# Shaping a minibinder against a YCII-related protein

The target is a YCII-related domain-containing protein from Gammaproteobacteria; the sequence shown may be just one domain of it. Its binding site combines a helical face bearing exposed hydrophobic side chains with a polar, charged border that extends into neighboring strand and loop segments.

Target sequence: MKYMLLIYNNPEQQPAYGTPEFETMMAGFFAANEKMKSDGVLVDGESLKEPQTATSVRIKAGKTETMDGPFAETREYLGGYYVVDVPDEESAIKYAEMIPSATFGTIEVRAMMDYNPAG

Starting binder, 73 residues: MSLEEELLEVIRKNFSSSELHFFLMLVRAYGGNQAAAFEVFMRIVPKYNGYESEEVWKRAEELARKIKEEEAQ

Co-folded model of the target and the binder:
Amino acid sequence: MKYMLLIYNNPEQQPAYGTPEFETMMAGFFAANEKMKSDGVLVDGESLKEPQTATSVRIKAGKTETMDGPFAETREYLGGYYVVDVPDEESAIKYAEMIPSATFGTIEVRAMMDYNPAG
Amino acid sequence: MSLEEELLEVIRKNFSSSELHFFLMLVRAYGGNQAAAFEVFMRIVPKYNGYESEEVWKRAEELARKIKEEEAQ
């Protein structure tokens, strides 16, 4: 069963660049990625650029509108994701706990739609 | 080819795709400074623990050292 791990970073909680704490956080990201790969559960994953680089788009009254920045103003911003193929939600949560953003932000664990339920 | 281009090429050709991706993330985190990024990379990524040879690691370390020396001039 596939789960998406949505990585939300809190800039107010993250270690500062260039500190030993930042390096420890980066080591945690590397270790989590390697563990998911070695366990054979990693399906996909990507990192996103800073939320300031985003453009939000919607259609209102038949017209496209664009806005600079992410669509929601929040203290935690989407920084990336993983897709894992695991037996259950408990297993997905265990991988989410390994990602440093679980400490310095939030990991949202959500089951993906299964369009091939027989196979 | 610049020293930076050579270091990236060594990593691209001789390290795993996840190690390459991690190095590029470090370069971005350190403002484009490849030497600083590689110093952190060396402390985090296990040496001599995969497909990378001792010779490959020594070559990458030498390139990073030379980049740092050029920055100090």

Every structure, contact and outcome described here is computed, and none has been measured.

The binder meets the target with its second and third helices. Binder Phe22, Leu26, Ile44 and Val45 gather around target Met26 and Phe30, while binder Ser18, Arg28 and Arg43 make polar contacts nearby. Each step mutates the incumbent, the best design so far, and is compared with it. Mutations carry forward only when the variant ranks better.

## The hydrophobic patch around target Phe30

Step 1 makes the binder mutation Val45Phe, and the design ranks far worse. Val45, on helix 3, rests against target Phe30, whereas the variant has no reliable modelled position on the target. Phenylalanine is still hydrophobic, so its much greater bulk is the likely difficulty.

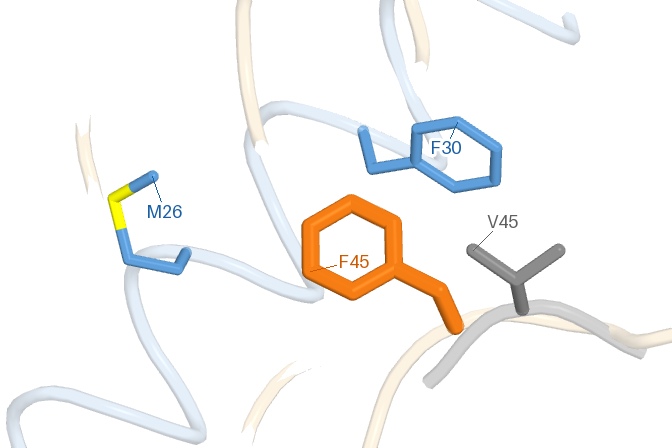
Binder Val45Phe, with the old side chain in gray, the new one in orange, and target Met26 and Phe30 in blue. Dashes in these pictures mark polar contacts in a single prediction; a bond that most other predictions lack is treated as absent in the text.

Step 2 combines Phe22Leu, Arg43Tyr and Pro46Met and also ranks far worse. In the incumbent, binder Phe22 covers target Met26 and Phe30, Arg43 forms a salt bridge with target Glu23, and Pro46 grazes target Phe30. The variant cannot be placed with confidence. Losing the aromatic cover or the charge pair could be responsible, but the mutations cannot be judged separately.

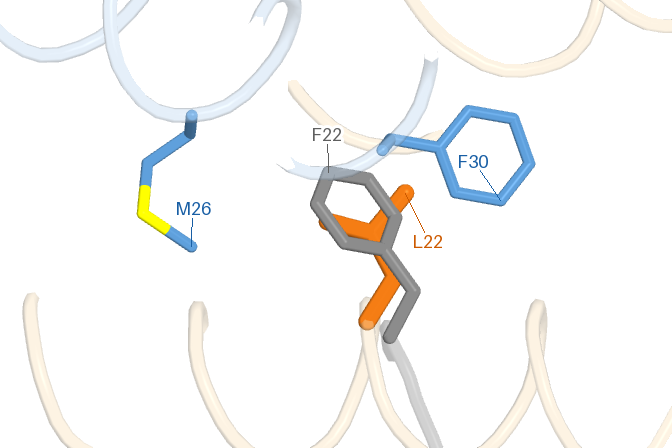
Binder Phe22Leu beside target Met26 and Phe30.

## Helix 2 and the polar border

With His21Met, Leu26Phe and Arg28Lys, step 3 ranks worse. Binder position 21 trades a slight contact with target Ser47 for one with Asn33, and Phe26 lies against target Met26 as leucine does. Lys28 only brushes target Lys49 and Glu50, losing arginine's salt bridge to Glu50. That loss may outweigh the gains elsewhere: binder Ser18 hydrogen-bonds to target Asn33, and binder Phe22 reaches target Phe29 and Asn33.

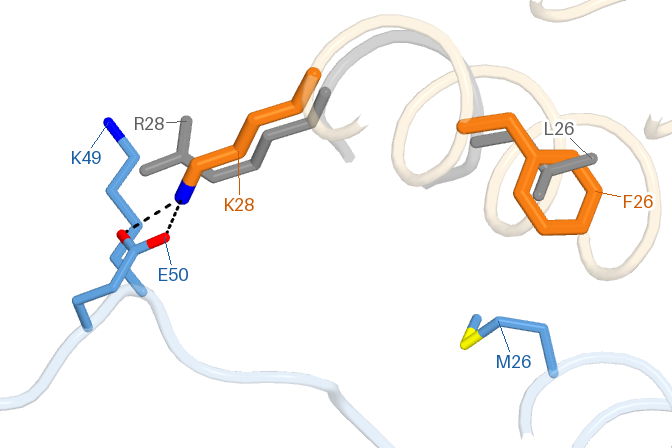
Binder Arg28Lys and Leu26Phe with target Met26, Lys49 and Glu50.

Step 4 tries His21Gln alone, and the ranking is essentially unchanged. Binder His21 only skims target Ser47, and glutamine finds no lasting partner, so little seems to be lost or gained. The starting design remains the incumbent.

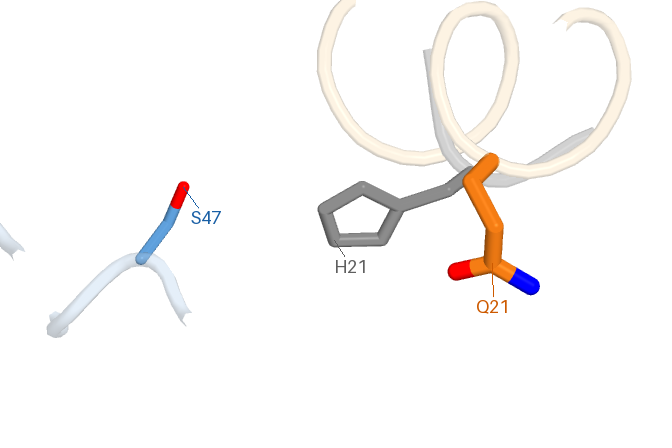
Binder His21Gln near target Ser47.

Ser18Pro, Arg28Phe and Ile44Met arrive together in step 5, which ranks far worse. No dependable complex emerges. Proline lacks the hydroxyl of binder Ser18, which hydrogen-bonds to target Glu34 and Lys37, and phenylalanine cannot replace the salt bridge to target Glu50. Methionine reshapes a side chain seated on target Met26, Ala27 and Phe30. Any of these could contribute.

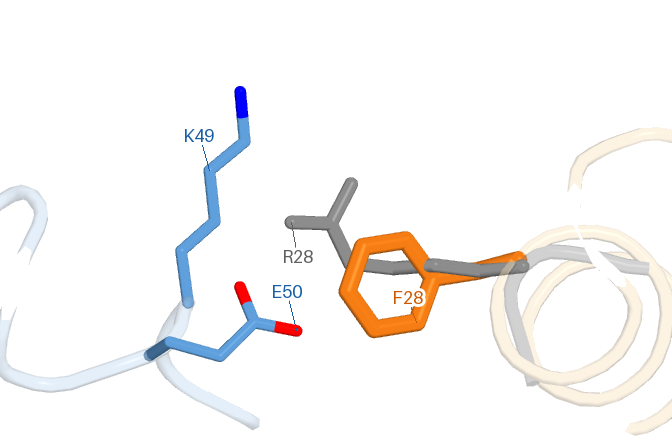
Binder Arg28Phe near target Lys49 and Glu50, with the variant overlaid on the earlier design's pose.

## Helix 3 against the target's helical face

In step 6, Val45Glu ranks far worse. Valine's nonpolar contact with target Phe30 gives way to an uncertain placement of the whole binder. A plausible reason is that glutamate is both longer and charged, and burying a carboxylate against an aromatic ring strips away water without supplying a partner.

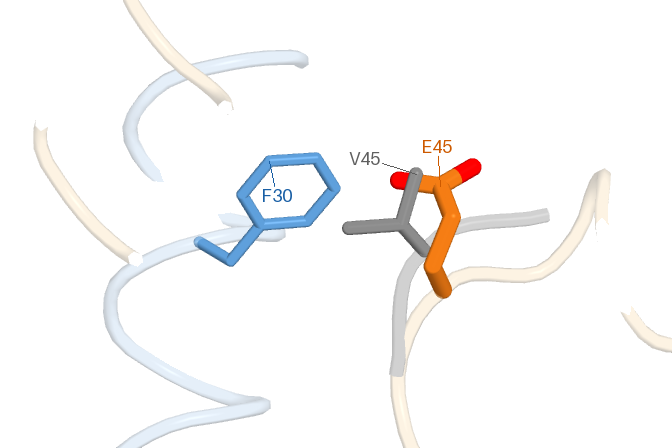
Binder Val45Glu next to target Phe30.

Step 7 isolates Ile44Met, and the result ranks far worse. Isoleucine fits against target Met26, Ala27 and Phe30; with methionine, the model settles on no trustworthy arrangement. This mutation alone is thus enough for a drop like that of step 5. A flexible, unbranched chain seems a poor substitute for isoleucine's compact shape.

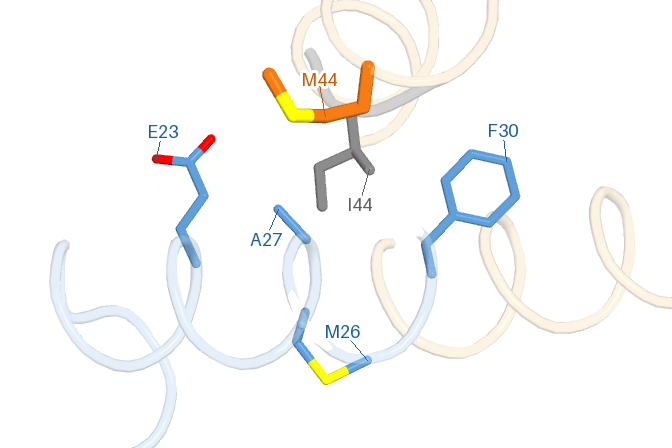
Binder Ile44Met with target Glu23, Met26, Ala27 and Phe30.

Val45Leu, in step 8, ranks worse. Leucine keeps the contact with target Phe30, and binder Tyr48 now meets target Phe30 and Ala31, but binder Ile44 loses its hold on Phe30. The extra carbon appears to disturb the neighboring packing. The penalty is milder than for phenylalanine or glutamate, consistent with a preference for a small hydrophobic residue.

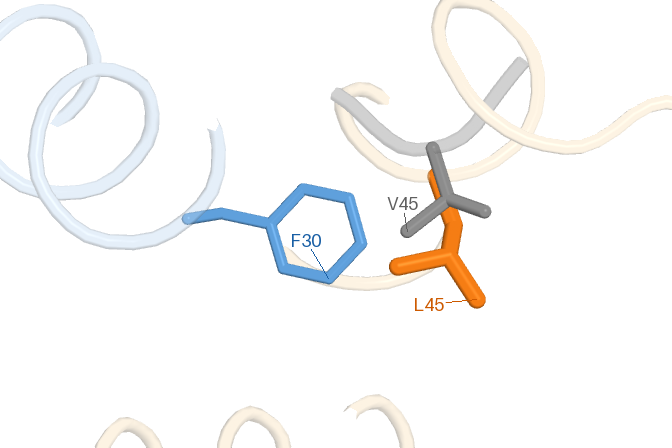
Binder Val45Leu beside target Phe30.

Step 9 introduces Phe22Thr, Ile44Gln and Pro46His, and ranks far worse. The original residues all border target Phe30, Pro46 only lightly, and the variant has no credible docked arrangement. Polar side chains at binder positions 22 and 44 probably cover the hydrophobic patch poorly, although the histidine may matter too.

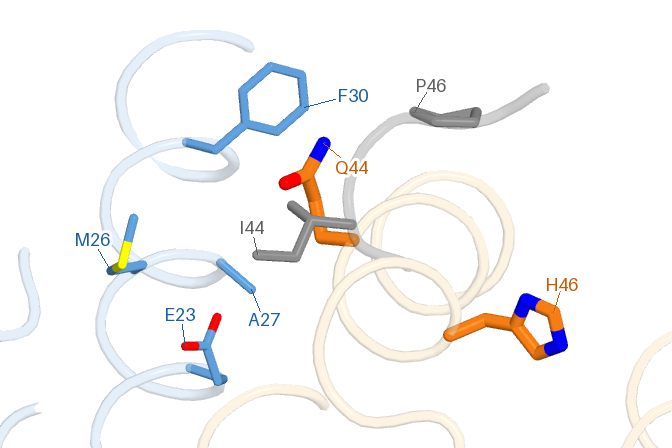
Binder Ile44Gln and Pro46His with target Glu23, Met26, Ala27 and Phe30.

The combination in step 10, Met25Ala, Leu26Phe and Val45Ser, ranks far worse. In the incumbent, Met25 lightly touches target Met26 and Ser47, Leu26 leans on target Met26, and Val45 meets target Phe30. The new contacts cannot be read reliably. Serine's polarity is a reasonable suspect, given the sensitivity of position 45, but its effect is not isolated.

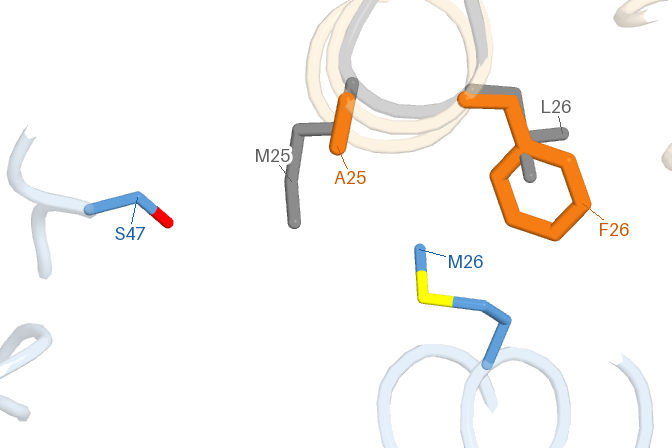
Binder Met25Ala and Leu26Phe near target Met26 and Ser47, with the variant superimposed on the earlier design's pose.

Step 11 tests Ile44Leu, which ranks far worse. Isoleucine's seat on target Met26, Ala27 and Phe30 again gives way to an ill-defined complex. Leucine has the same atoms but branches one carbon farther from the backbone. Together with the methionine result, this suggests that position 44 depends on shape as well as hydrophobicity.

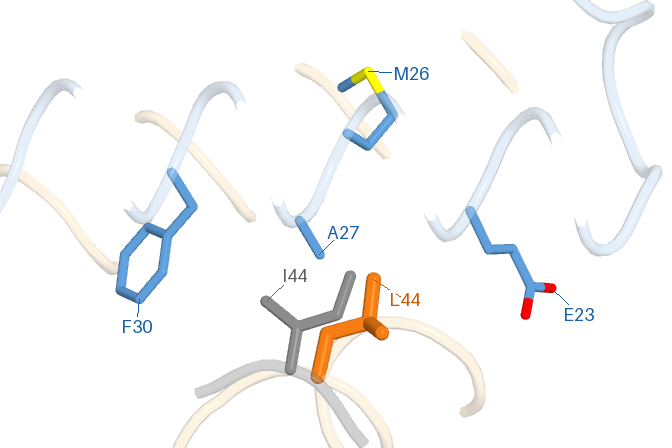
Binder Ile44Leu among target Glu23, Met26, Ala27 and Phe30.

Step 12 combines Met25Asn, Met42Arg and Tyr48Val; it ranks better and becomes the incumbent. Binder Tyr48 has no stable target contact, but Val48 nestles against target Phe30, Ala31 and Glu34. Neighboring binder Asn49 now touches Glu34 and hydrogen-bonds to it. Asn25 merely grazes target Met26, and position 42 has no persistent contact before or after.

The smaller valine may let this part of helix 3 sit closer, though the gain belongs to the mutations as a set. There are possible costs: binder Ile44 loses contact with target Met26, and binder Glu19 comes near the similarly charged target Glu34.

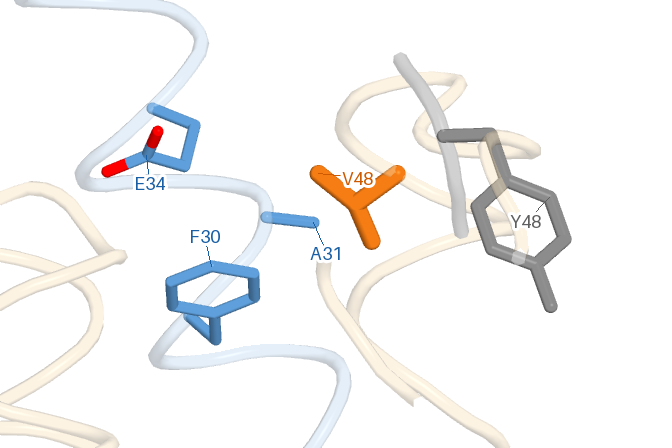
Binder Tyr48Val with target Phe30, Ala31 and Glu34, the old binder overlaid on the new pose.

## The flanks of the interface

Step 13 adds Tyr30Ile to the new incumbent and ranks about the same. Both side chains lie against target Tyr17 and Phe22, but a backbone hydrogen bond with Tyr17 disappears. Elsewhere, binder Asn25 gains a hydrogen bond to target Ser47, and Arg28 gains one to the backbone of target Leu48. Meanwhile, binder Ser18 loses its bond to target Glu34, and Val48 leaves target Phe30. These and other shifts may cancel out, and Tyr30 stays.

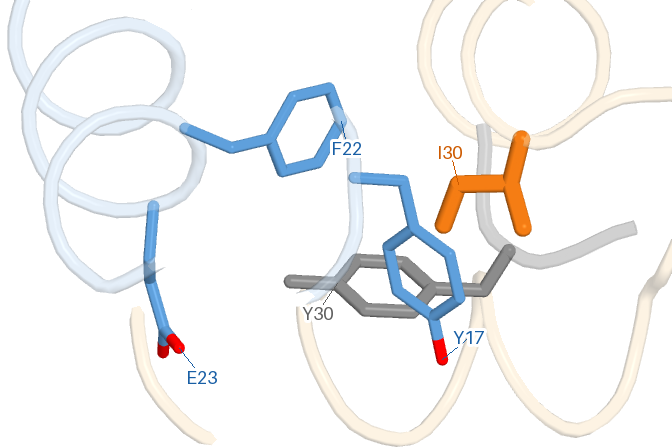
Binder Tyr30Ile beside target Tyr17, Phe22 and Glu23.

With Phe22Ser, Tyr30Glu and Asn49Lys, step 14 ranks far worse. The binder loses the rings that cover target Met26 and Phe30 and target Tyr17 and Phe22, along with the asparagine bonded to target Glu34. Lysine could in principle pair with that glutamate, but no convincing complex forms in the model. Lost hydrophobic packing is a likely contributor.

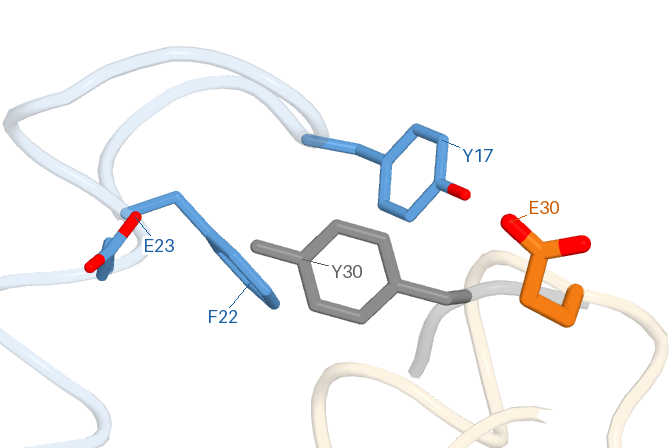
Binder Tyr30Glu near target Tyr17, Phe22 and Glu23, with the variant placed on the earlier design's pose.

Step 15 brings Leu26Ala, Arg43Phe and Val48Phe, and the design ranks far worse. Alanine shortens the side chain touching target Met26, Phe43 cannot form the salt bridge to target Glu23, and Phe48 puts a large ring where valine meets target Phe30, Ala31 and Glu34. The binder's placement is unresolved, and each change is a plausible cause.

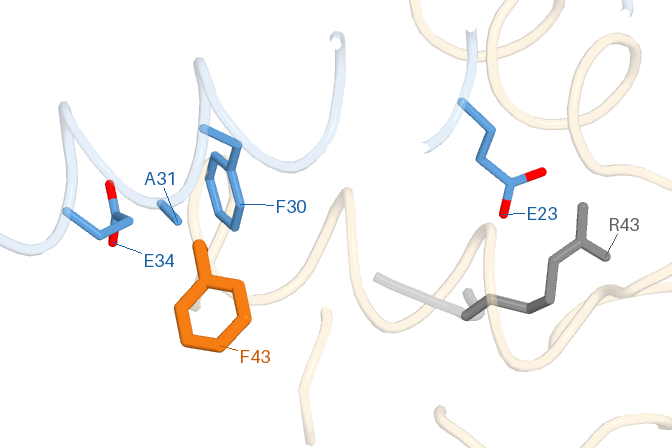
Binder Arg43Phe with target Glu23, Phe30, Ala31 and Glu34, the variant overlaid on the earlier design's pose.

Step 16 makes the single mutation His21Lys, which ranks better and is kept. In the incumbent, binder His21 has no consistent partner, whereas lysine forms a salt bridge with target Glu46. Its long, positively charged side chain probably supplies what the neutral glutamine and methionine tried earlier cannot.

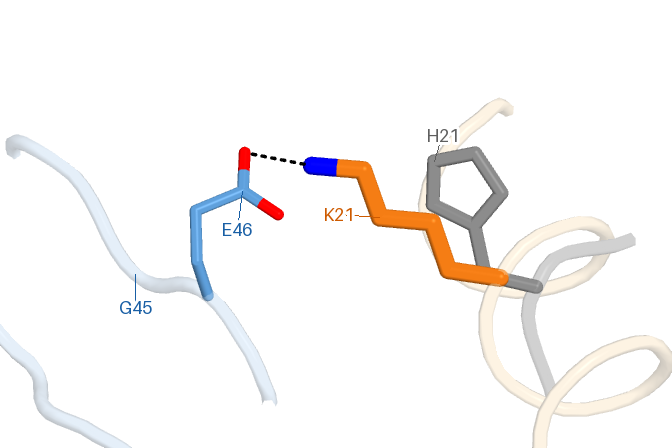
Binder His21Lys beside target Gly45 and Glu46.

## The interface as a whole

The best design overall comes from step 16. It carries His21Lys, Met25Asn, Met42Arg and Tyr48Val, ranks far better than the starting design, and has a confidently predicted interface.

Final binder sequence: MSLEEELLEVIRKNFSSSELKFFLNLVRAYGGNQAAAFEVFRRIVPKVNGYESEEVWKRAEELARKIKEEEAQ

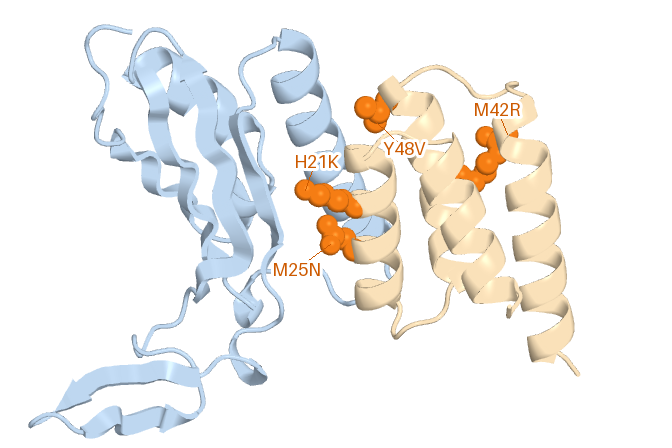
The whole final complex, with the target in pale blue, the binder in pale orange, and side chains that differ from the start as orange spheres.

The predictions favor closely fitted hydrophobic cover over target Met26, Ala27, Phe30 and Ala31. The clearest preferences are for isoleucine at binder position 44 and valine at 45, both compact and branched near the backbone. Aromatic Phe22, aliphatic Leu26 and small Val48 complete the binder's cover, although their evidence comes from combined mutations. Binder position 30 accepts either tyrosine or isoleucine against target Tyr17 and Phe22.

Around this patch, the predictions favor complementary polar partners, most directly lysine at binder position 21 opposite target Glu46. The best design also pairs binder Arg28 with target Glu50 and binder Arg43 with target Glu23, while binder Ser18 and Asn49 hydrogen-bond to target Glu34. For predicted binding, the changes to avoid are extra bulk or charge at position 45, even conservative reshaping at 44, and combinations that make the hydrophobic cover polar or remove the salt bridges around it.